# Side-chain changes in a nanobody against a DUF2258 protein

The starting design was a 122-residue nanobody (VHH) modelled against a DUF2258 domain-containing protein from unclassified Candidatus Hadarchaeia. The target sequence may represent only one domain of that protein.

Target: MDITEFIGRSVNAPKFLGTLERQGWFVSYTILLAEKHVEDPEGKRIVVAVVLLGDYLWNIQTIRFEEVVYGAERTRRKKLENPPPEIAEKILEEIKHAFERAKELPDHIKKRLEEFKAQTATEAGSF

Starting nanobody: QVQLVESGGGLVQAGGSLRLSCAASGRTSSINMVGWFRQAPGKERDIVAAILLRSGSTYYADSVKGRFTISRDNAKNTVYLQMNSLKPEDTAVYYCNAETRDYRLFETHFSWGQGTQVTVSS

Predicted complex (target, then binder):
């Protein structure tokens, strides 16, 4: 299961985010973001999964993992290129489930996608 | 149900700094996100920065990343936007927004402040 399968794909954003929320994700409907904090069962680190949607196309723009880094003065987050496989697999299963429930697009998003694809095809053929 | 009051705007020269404040009152325990938005004349209102109050996570627009910092003081129910290295293109009315989520009703509500003007002269 590969995160690139989802990047760029549009979803019904309220339904997608609502599904993740019911699976325990923290969601902001204002900035179209979901994040989930998962404690590593063997380690002491906390892995954060983040999903961000675009506001115009409702497209999945970001799926990334971070780890929480505790410092003397503040807690920070650092990009985690290789999350623990068990955590990554579970997180991607939750994202896939939310995607499948939310892949039927409302008409206004379908229209924006058609317009975007027409503009992109014109730019690609203009050389 | 949530009232927001912004302050800290004003006139500043390019390269200068300002700190905006967003004081929240009312049912503040239900706020899950506070964001700063801005609107320049003739343009749409755009996200600048947001803080997720459950986790403390922060998010920034690319145009302000590295220059602006959003933070909070839980004791004062106040969220701040520290704006450094200001540019004339940062000139706008800045609005504070609070998102509240009623998990019993699955309803999301938004509260907006009245806005505070930031003007950056060259």
């Amino acid at each position: 299961m590969d995160i690139t399968e989802f990047i760029g794909r549009s979803v019904n954003a309220p339904k997608f985010l609502g599904t993740l929320e019911r699976q325990g994700w923290f969601v902001s409907y204002t900035i179209l973001l979901a994040e989930k904090h998962v404690e590593d069962p063997e380690g002491k680190r906390i892995v954060v999964a983040v999903v961000l949607l675009g506001d115009y196309l409702w497209n999945i723009q970001t799926i990334r993992f971070e780890e929480v880094v505790y410092g003397a003065e503040r807690t920070r987050r650092k990009k985690l290129e290789n999350p623990p496989p068990e955590i990554a697999e579970k997180i991607l299963e939750e994202i896939k489930h939310a995607f499948e429930r939310a892949k039927e697009l409302p008409d206004h998003i379908k229209k924006r996608l058609e317009e975007f694809k027409a503009q992109t095809a014109t730019e690609a053929g203009s050389f | 149900q949530v009232q927001l009051v912004e302050s800290g705007g004003g006139l500043v020269q390019a390269g200068g700094s300002l700190r905006l404040s967003c004081a929240a009152s009312g049912r503040t325990s239900s706020i899950n996100m506070v964001g700063w938005f801005r609107q320049a004349p003739g343009k749409e209102r755009d996200i600048v920065a947001a803080i997720l109050l459950r986790s403390g996570s922060t998010y920034y627009a690319d145009s302000v990343k590295g220059r602006f910092t959003i933070s909070r003081d839980n004791a004062k129910n106040t969220v701040y936007l520290q704006m450094n290295s200001l540019k004339p293109e940062d000139t706008a009315v800045y609005y504070c927004n609070a998102e509240t989520r009623d998990y019993r009703l699955f309803e999301t509500h938004f509260s907006w402040g009245q806005g505070t003007q930031v003007t950056v002269s060259s």

All structures and effects on binding were computed, and none was tested experimentally. Residues are numbered sequentially along each chain, not by an antibody scheme.

The nanobody's CDR2 lay across target strands, with L52 and R54 against target F26, and S55, S57 and Y59 hydrogen-bonded to target E35. CDR3 met the target's Y29–I31 loop through E99, T108 and F110, while its R101 formed a salt bridge with target E21. CDR1 and framework residues covered target F26, S28, T30 and I31. Each trial changed the nanobody in the best design so far, called the parent.

## 1. Y to R at position 59

Relative to the parent, Y to R at position 59 was predicted to bind far worse. In CDR2, the tyrosine had rested on target L33 and hydrogen-bonded to target E35 and R77. Arginine formed salt bridges with target E35 and E66 but lay close to target R64 and R77, and binder N32 and L52 lost contact with target F26. Repulsion between like charges may have outweighed the new ion pairs.

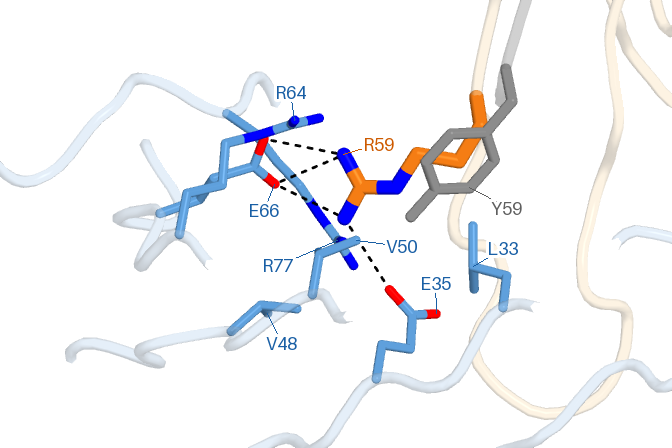
Y to R at position 59 near target L33, E35, R64, E66 and R77, with the old side chain gray, the new one orange and target residues blue. Dashes in these pictures mark polar contacts in a single prediction; only those that persist from model to model count as bonds in the text.

## 2. E to Y at position 99

Placed in the parent, E to Y at position 99 shifted predicted binding very unfavorably. This CDR3 glutamate had hydrogen-bonded to target S28 and T30 and to the backbone of target Y29 and T30. The variant could not be placed reliably. A bulky phenol probably cannot replace a carboxylate that accepts hydrogen bonds from several directions.

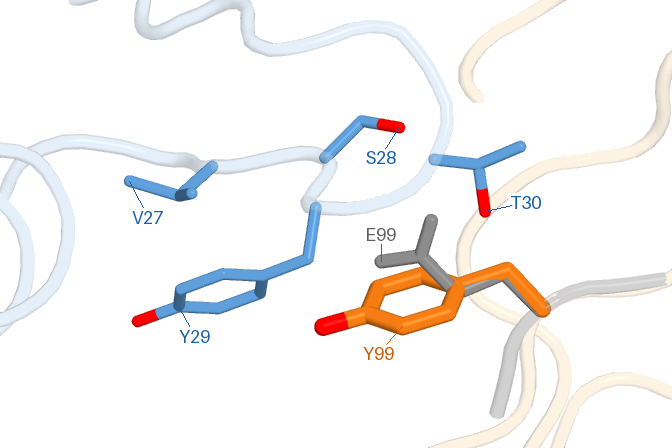
E to Y at position 99, overlaid on the parent's pose, with target S28, Y29 and T30.

## 3. Y to W at position 59 and F to Y at position 110

After Y to W at position 59 and F to Y at position 110, the computed affinity was much lower. No dependable complex emerged. Tryptophan lacked the hydroxyl that had linked binder Y59 to target E35 and R77, while tyrosine added a polar group where CDR3 had touched target T30. Either could have been responsible.

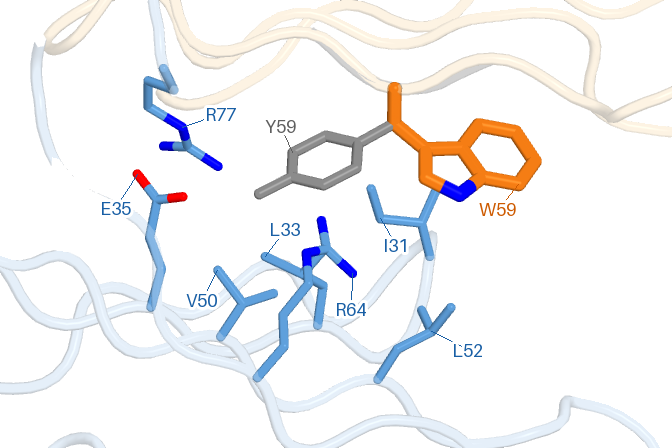
Y to W at position 59, overlaid on the parent's pose, with target L33, E35 and R77.

## 4. N to R at position 32 and L to F at position 52

Combining N to R at position 32 with L to F at position 52 left the parent with a large advantage in predicted binding. Binder N32, in CDR1, and L52, in CDR2, had both touched target F26, and the leucine also reached target E35. Both side chains grew and one gained a charge, but the variant's position was too uncertain to show which mattered.

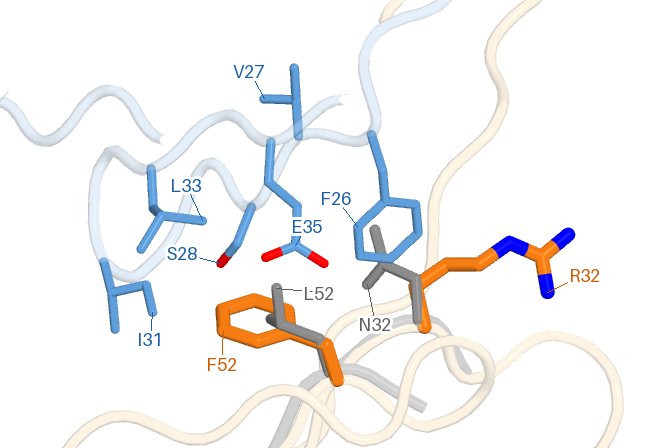
N to R at position 32 and L to F at position 52, overlaid on the parent's pose, with target F26, V27 and E35.

## 5. F to I at position 110

With F to I at position 110, the modelled grip on the target tightened. Both side chains lay against target T30, so the contacts did not explain the gain, although a smaller, branched group may fit more easily beside this loop. The variant became the parent.

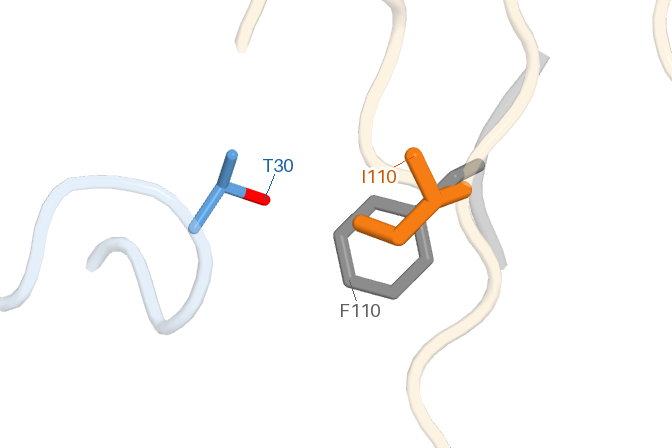
F to I at position 110 beside target T30.

## 6. R to K at position 54 and N to W at position 97

Judged against the parent, the variant with R to K at position 54 and N to W at position 97 had a far looser predicted hold. Binder R54 had rested on target F26, and binder N97, in CDR3, had only grazed target T30. No reliable arrangement was found. Losing arginine's flat guanidinium group or crowding the loop with an indole could each account for this.

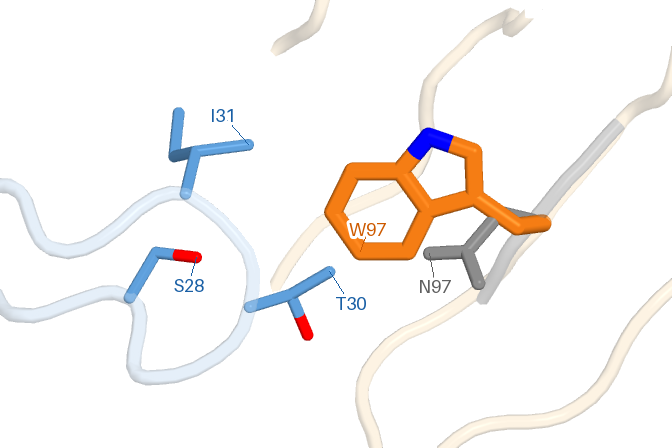
N to W at position 97, overlaid on the parent's pose, with target S28, T30 and I31.

## 7. F to W at position 106

Relative to the parent, F to W at position 106 was expected to bind about the same. The CDR3 phenylalanine had scarcely reached target E21, whereas tryptophan lay against both E21 and R22 of that target helix. The added contact brought no clear benefit, and the parent was retained.

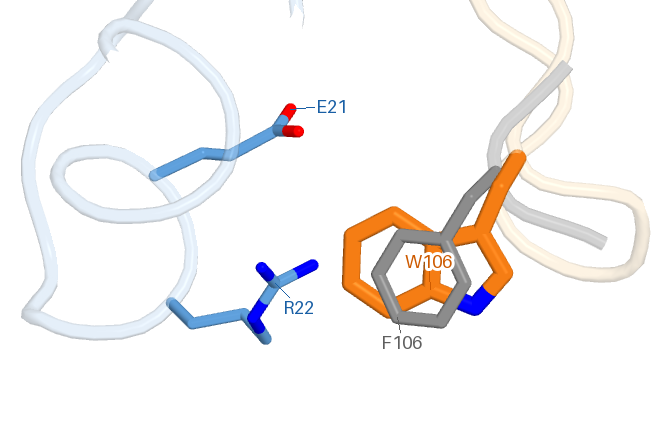
F to W at position 106 beside target E21 and R22.

## 8. R to H at position 101

Introduced into the parent, R to H at position 101 shifted computed binding unfavorably. Histidine stayed against target Y29 but lost arginine's hydrogen bond to that residue and its salt bridge with target E21. Being shorter and mostly neutral, it was probably a poor partner for the glutamate.

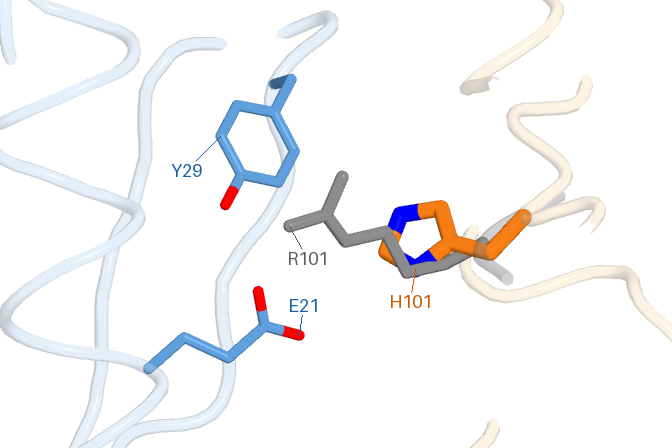
R to H at position 101 with target E21 and Y29.

## 9. N to V at position 32 and L to F at position 52

After N to V at position 32 and L to F at position 52, the predicted affinity was higher. In this parent, binder N32 had hydrogen-bonded to the backbone of target V27; valine made no lasting contact. Phenylalanine spread across target F26, V27, S28 and L33, where leucine had met F26 and E35. Binder R101 lost its hydrogen bond to target Y29.

Broader coverage of this largely nonpolar patch plausibly helped, though neither change was tested alone. The result also cast suspicion on the arginine in trial 4, albeit in a different parent. Both changes were carried forward.

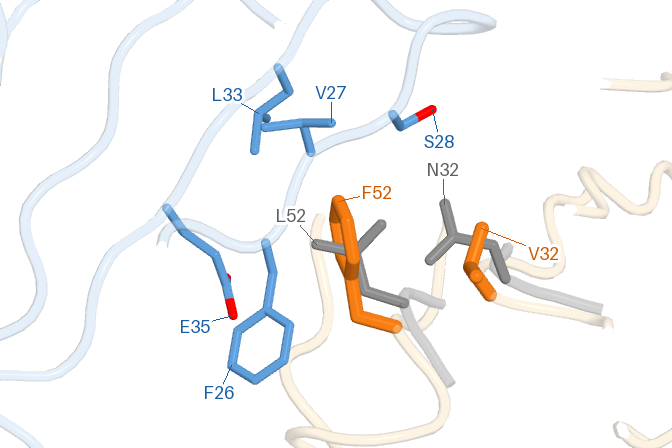
N to V at position 32 and L to F at position 52 with target F26, V27, S28 and L33.

## 10. S to R at position 57

For S to R at position 57, the comparison of predicted binding strongly favored the parent. This CDR2 serine had hydrogen-bonded to target E35, H37 and R77, and the variant found no convincing placement. A small hydroxyl can both donate and accept hydrogen bonds, whereas arginine probably overfilled the site and brought positive charge toward target R77.

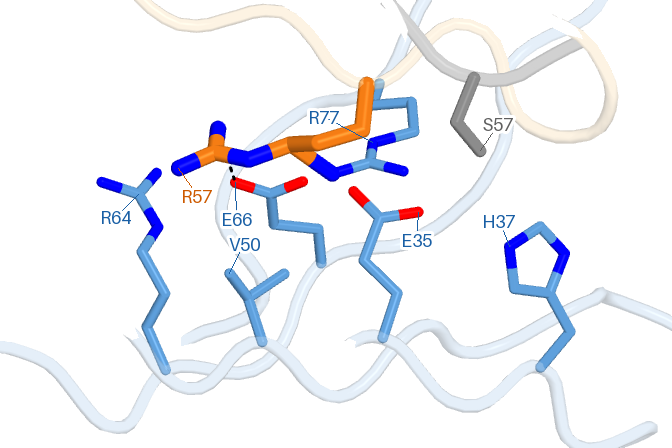
S to R at position 57 with target E35, H37, R64 and R77.

## 11. R to Y at position 54

With R to Y at position 54, the computed grip loosened. Tyrosine lay against target F26 just as arginine had, so the contacts offered no clear explanation. An aromatic partner for that ring was not in itself an improvement.

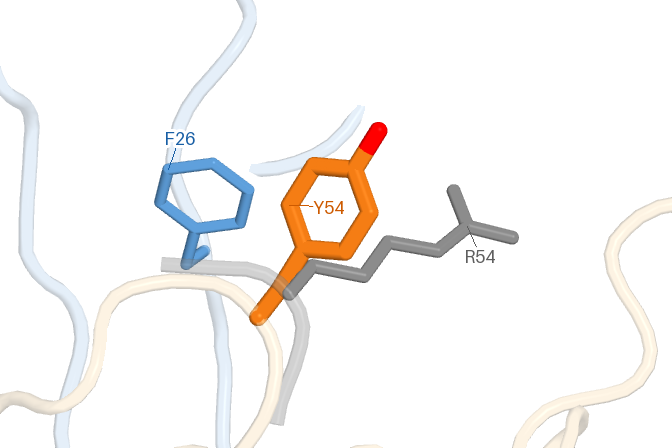
R to Y at position 54 beside target F26.

## 12. S to F at position 55 and I to F at position 110

Compared with the parent, the variant with S to F at position 55 and I to F at position 110 had a much looser modelled hold. Binder S55 had touched target F26 and hydrogen-bonded to target E35; phenylalanine instead leaned on target H37. Binder F110 met target Y29 and T30, where isoleucine had only brushed T30.

Elsewhere, binder V32 reached target F26, but binder S57 lost its hydrogen bond to target H37 and binder R101 no longer rested on target Y29. The disrupted CDR2 bonds and the reversal of trial 5 may both have contributed.

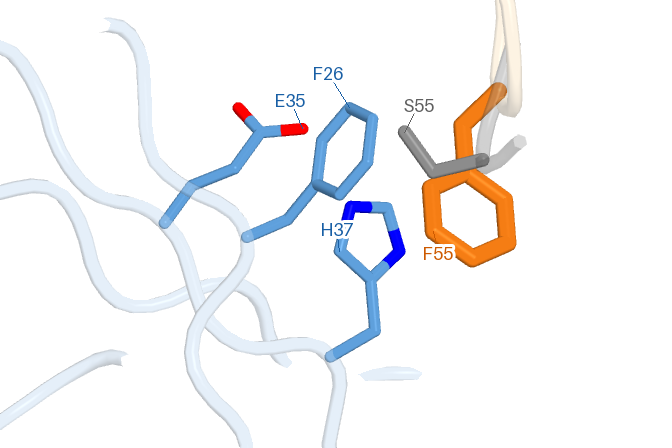
S to F at position 55 with target F26, E35 and H37.

## 13. S to A at position 57 and T to Q at position 108

Relative to the parent, S to A at position 57 with T to Q at position 108 was predicted to bind far worse. The complex was poorly defined. Alanine removed the hydroxyl that had engaged target E35, H37 and R77, whereas binder T108, in CDR3, had only skimmed target Y29. The serine seemed the likelier loss, but the changes were not separated.

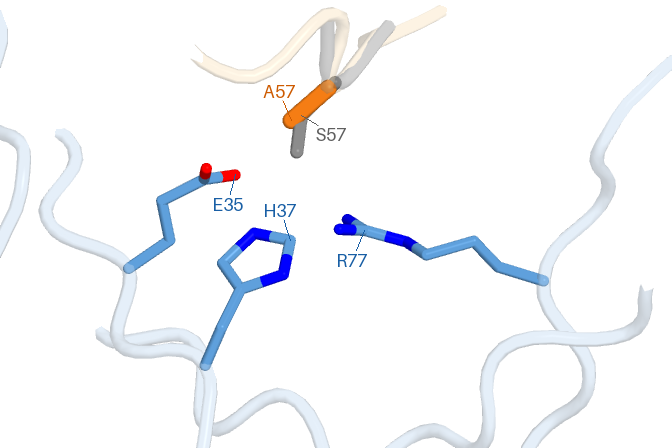
S to A at position 57, overlaid on the parent's pose, with target E35, H37 and R77.

## 14. S to K at position 55

Placed in the parent, S to K at position 55 moved expected binding sharply downward. Lysine might in principle pair with target E35, but the variant had no trustworthy placement. The space beside target F26 and E35 probably suited a short hydrogen-bonding side chain better than a long, charged one.

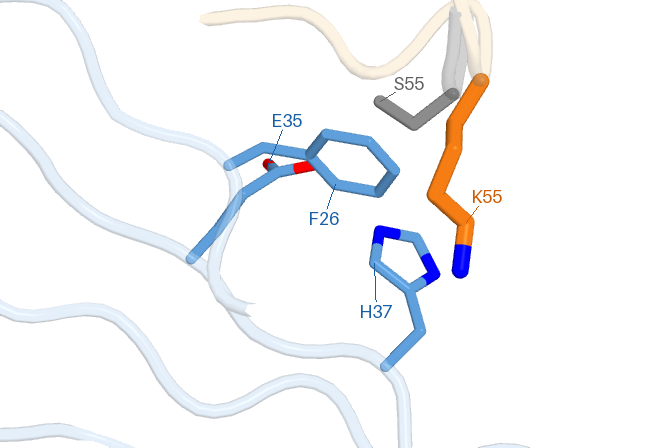
S to K at position 55, overlaid on the parent's pose, with target F26, E35 and H37.

## 15. S to L at position 57 and E to N at position 99

After S to L at position 57 and E to N at position 99, the modelled affinity was much lower. The binding mode was unresolved. Leucine could not reproduce serine's hydrogen bonds to target E35, H37 and R77, and the shorter, neutral asparagine may have failed to hold target S28–T30. Their separate effects remained unknown.

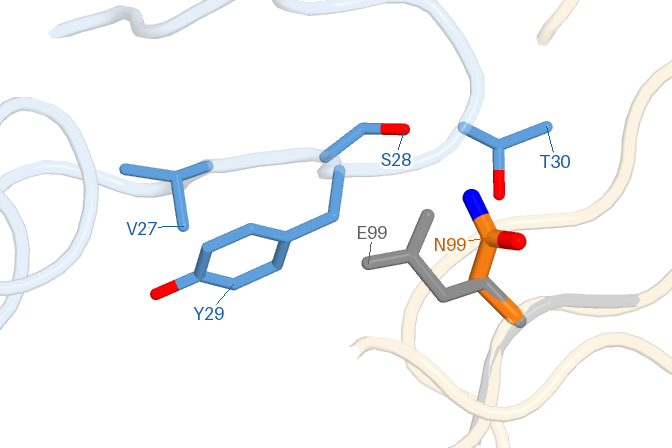
E to N at position 99, overlaid on the parent's pose, with target S28, Y29 and T30.

## 16. F to N at position 52

Against F to N at position 52, the parent held a wide advantage in computed binding. The ring had covered target F26, V27, S28 and L33, and without it the nanobody could not be positioned with confidence. A small polar amide presumably buried this patch less well than either phenylalanine or leucine.

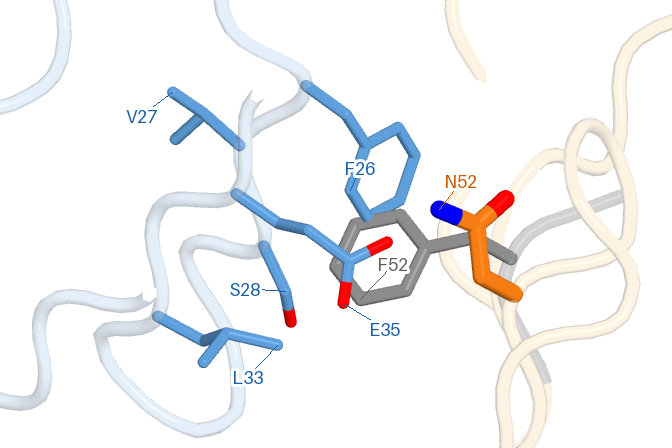
F to N at position 52 with target F26, V27, S28 and L33.

## 17. G to N at position 56 and F to W at position 106

With G to N at position 56 and F to W at position 106, the predicted grip tightened. Position 56, in CDR2, made no persistent target contact with either residue. Tryptophan settled against target E21 and R22, which phenylalanine had not steadily touched. Because the same tryptophan had been neutral in trial 7, the gain could have reflected the asparagine, the different parent or their combination. Both changes were kept.

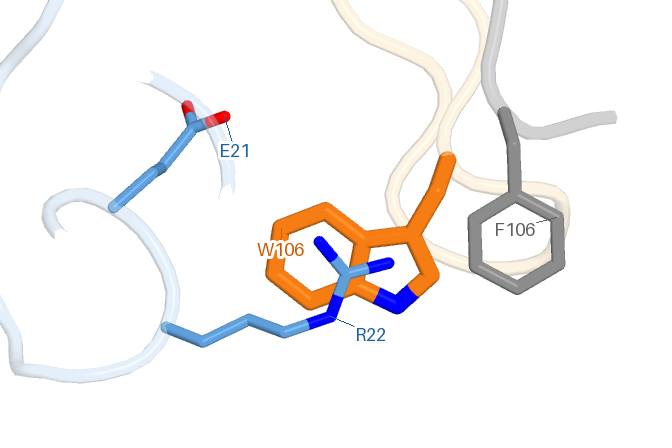
F to W at position 106 with target E21 and R22.

## 18. R to Y at position 101 and W to G at position 106

Judged against the parent, the variant with R to Y at position 101 and W to G at position 106 had a far looser expected hold. Binder R101 had formed a salt bridge with target E21, touched target Y29 and hydrogen-bonded to the backbone of target V27. Binder W106 had covered target E21 and R22. No credible complex was obtained, perhaps because both attachments to the helix were removed together.

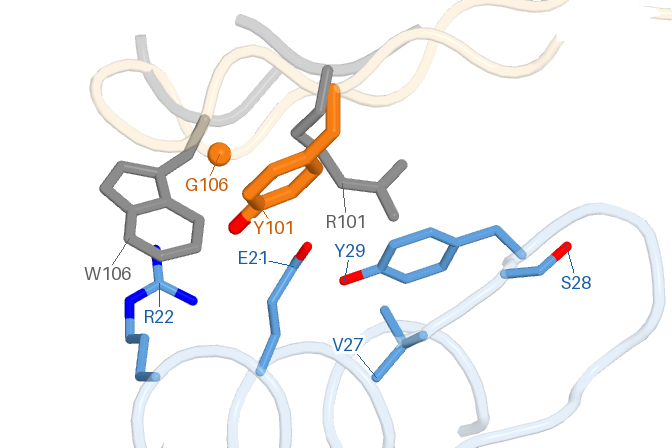
R to Y at position 101 and W to G at position 106, overlaid on the parent's pose, with target E21, R22, V27 and Y29.

## The resulting design

The best design came from trial 17 and carried V32, F52, N56, W106 and I110. Its interface was modelled with confidence, and it was predicted to bind far better than the start.

Final nanobody: QVQLVESGGGLVQAGGSLRLSCAASGRTSSIVMVGWFRQAPGKERDIVAAIFLRSNSTYYADSVKGRFTISRDNAKNTVYLQMNSLKPEDTAVYYCNAETRDYRLWETHISWGQGTQVTVSS

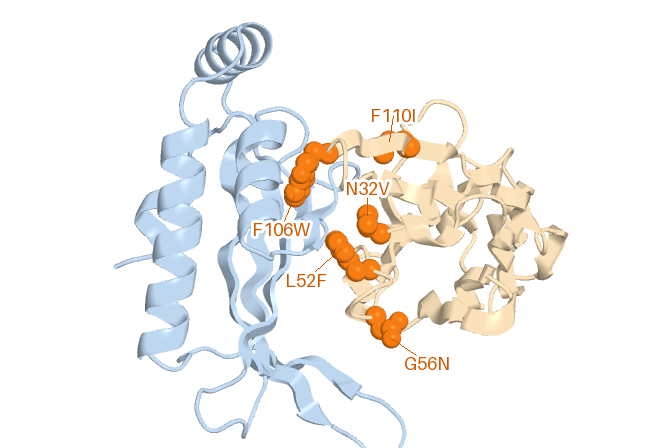
The whole final complex, with the target pale blue, the nanobody pale orange and side chains that differ from the start as orange spheres.

## What the predictions favored

Around target E35, H37 and R77, the predictions favored binder hydroxyls: small serines at positions 55 and 57 and tyrosine at 59. Every variant replacing one fared much worse, including those offering E35 a positive charge. The neighboring target patch of F26, V27, S28 and L33 suited a hydrophobic residue at binder position 52, with phenylalanine in the best design and arginine retained at 54.

In CDR3, the predictions favored glutamate at 99 to hydrogen-bond to target S28–T30, arginine at 101 to pair with target E21, and isoleucine over phenylalanine at 110. Tryptophan at 106 fitted against the target helix but showed no benefit alone. Binder M33, F37 and I47 supplied nonpolar contact with target T30 and I31 and were never varied.

The changes to avoid were bulky or positively charged replacements in the CDR2 hydrogen-bond network, a small polar residue at 52, and loss of the charged side chains at 99 and 101.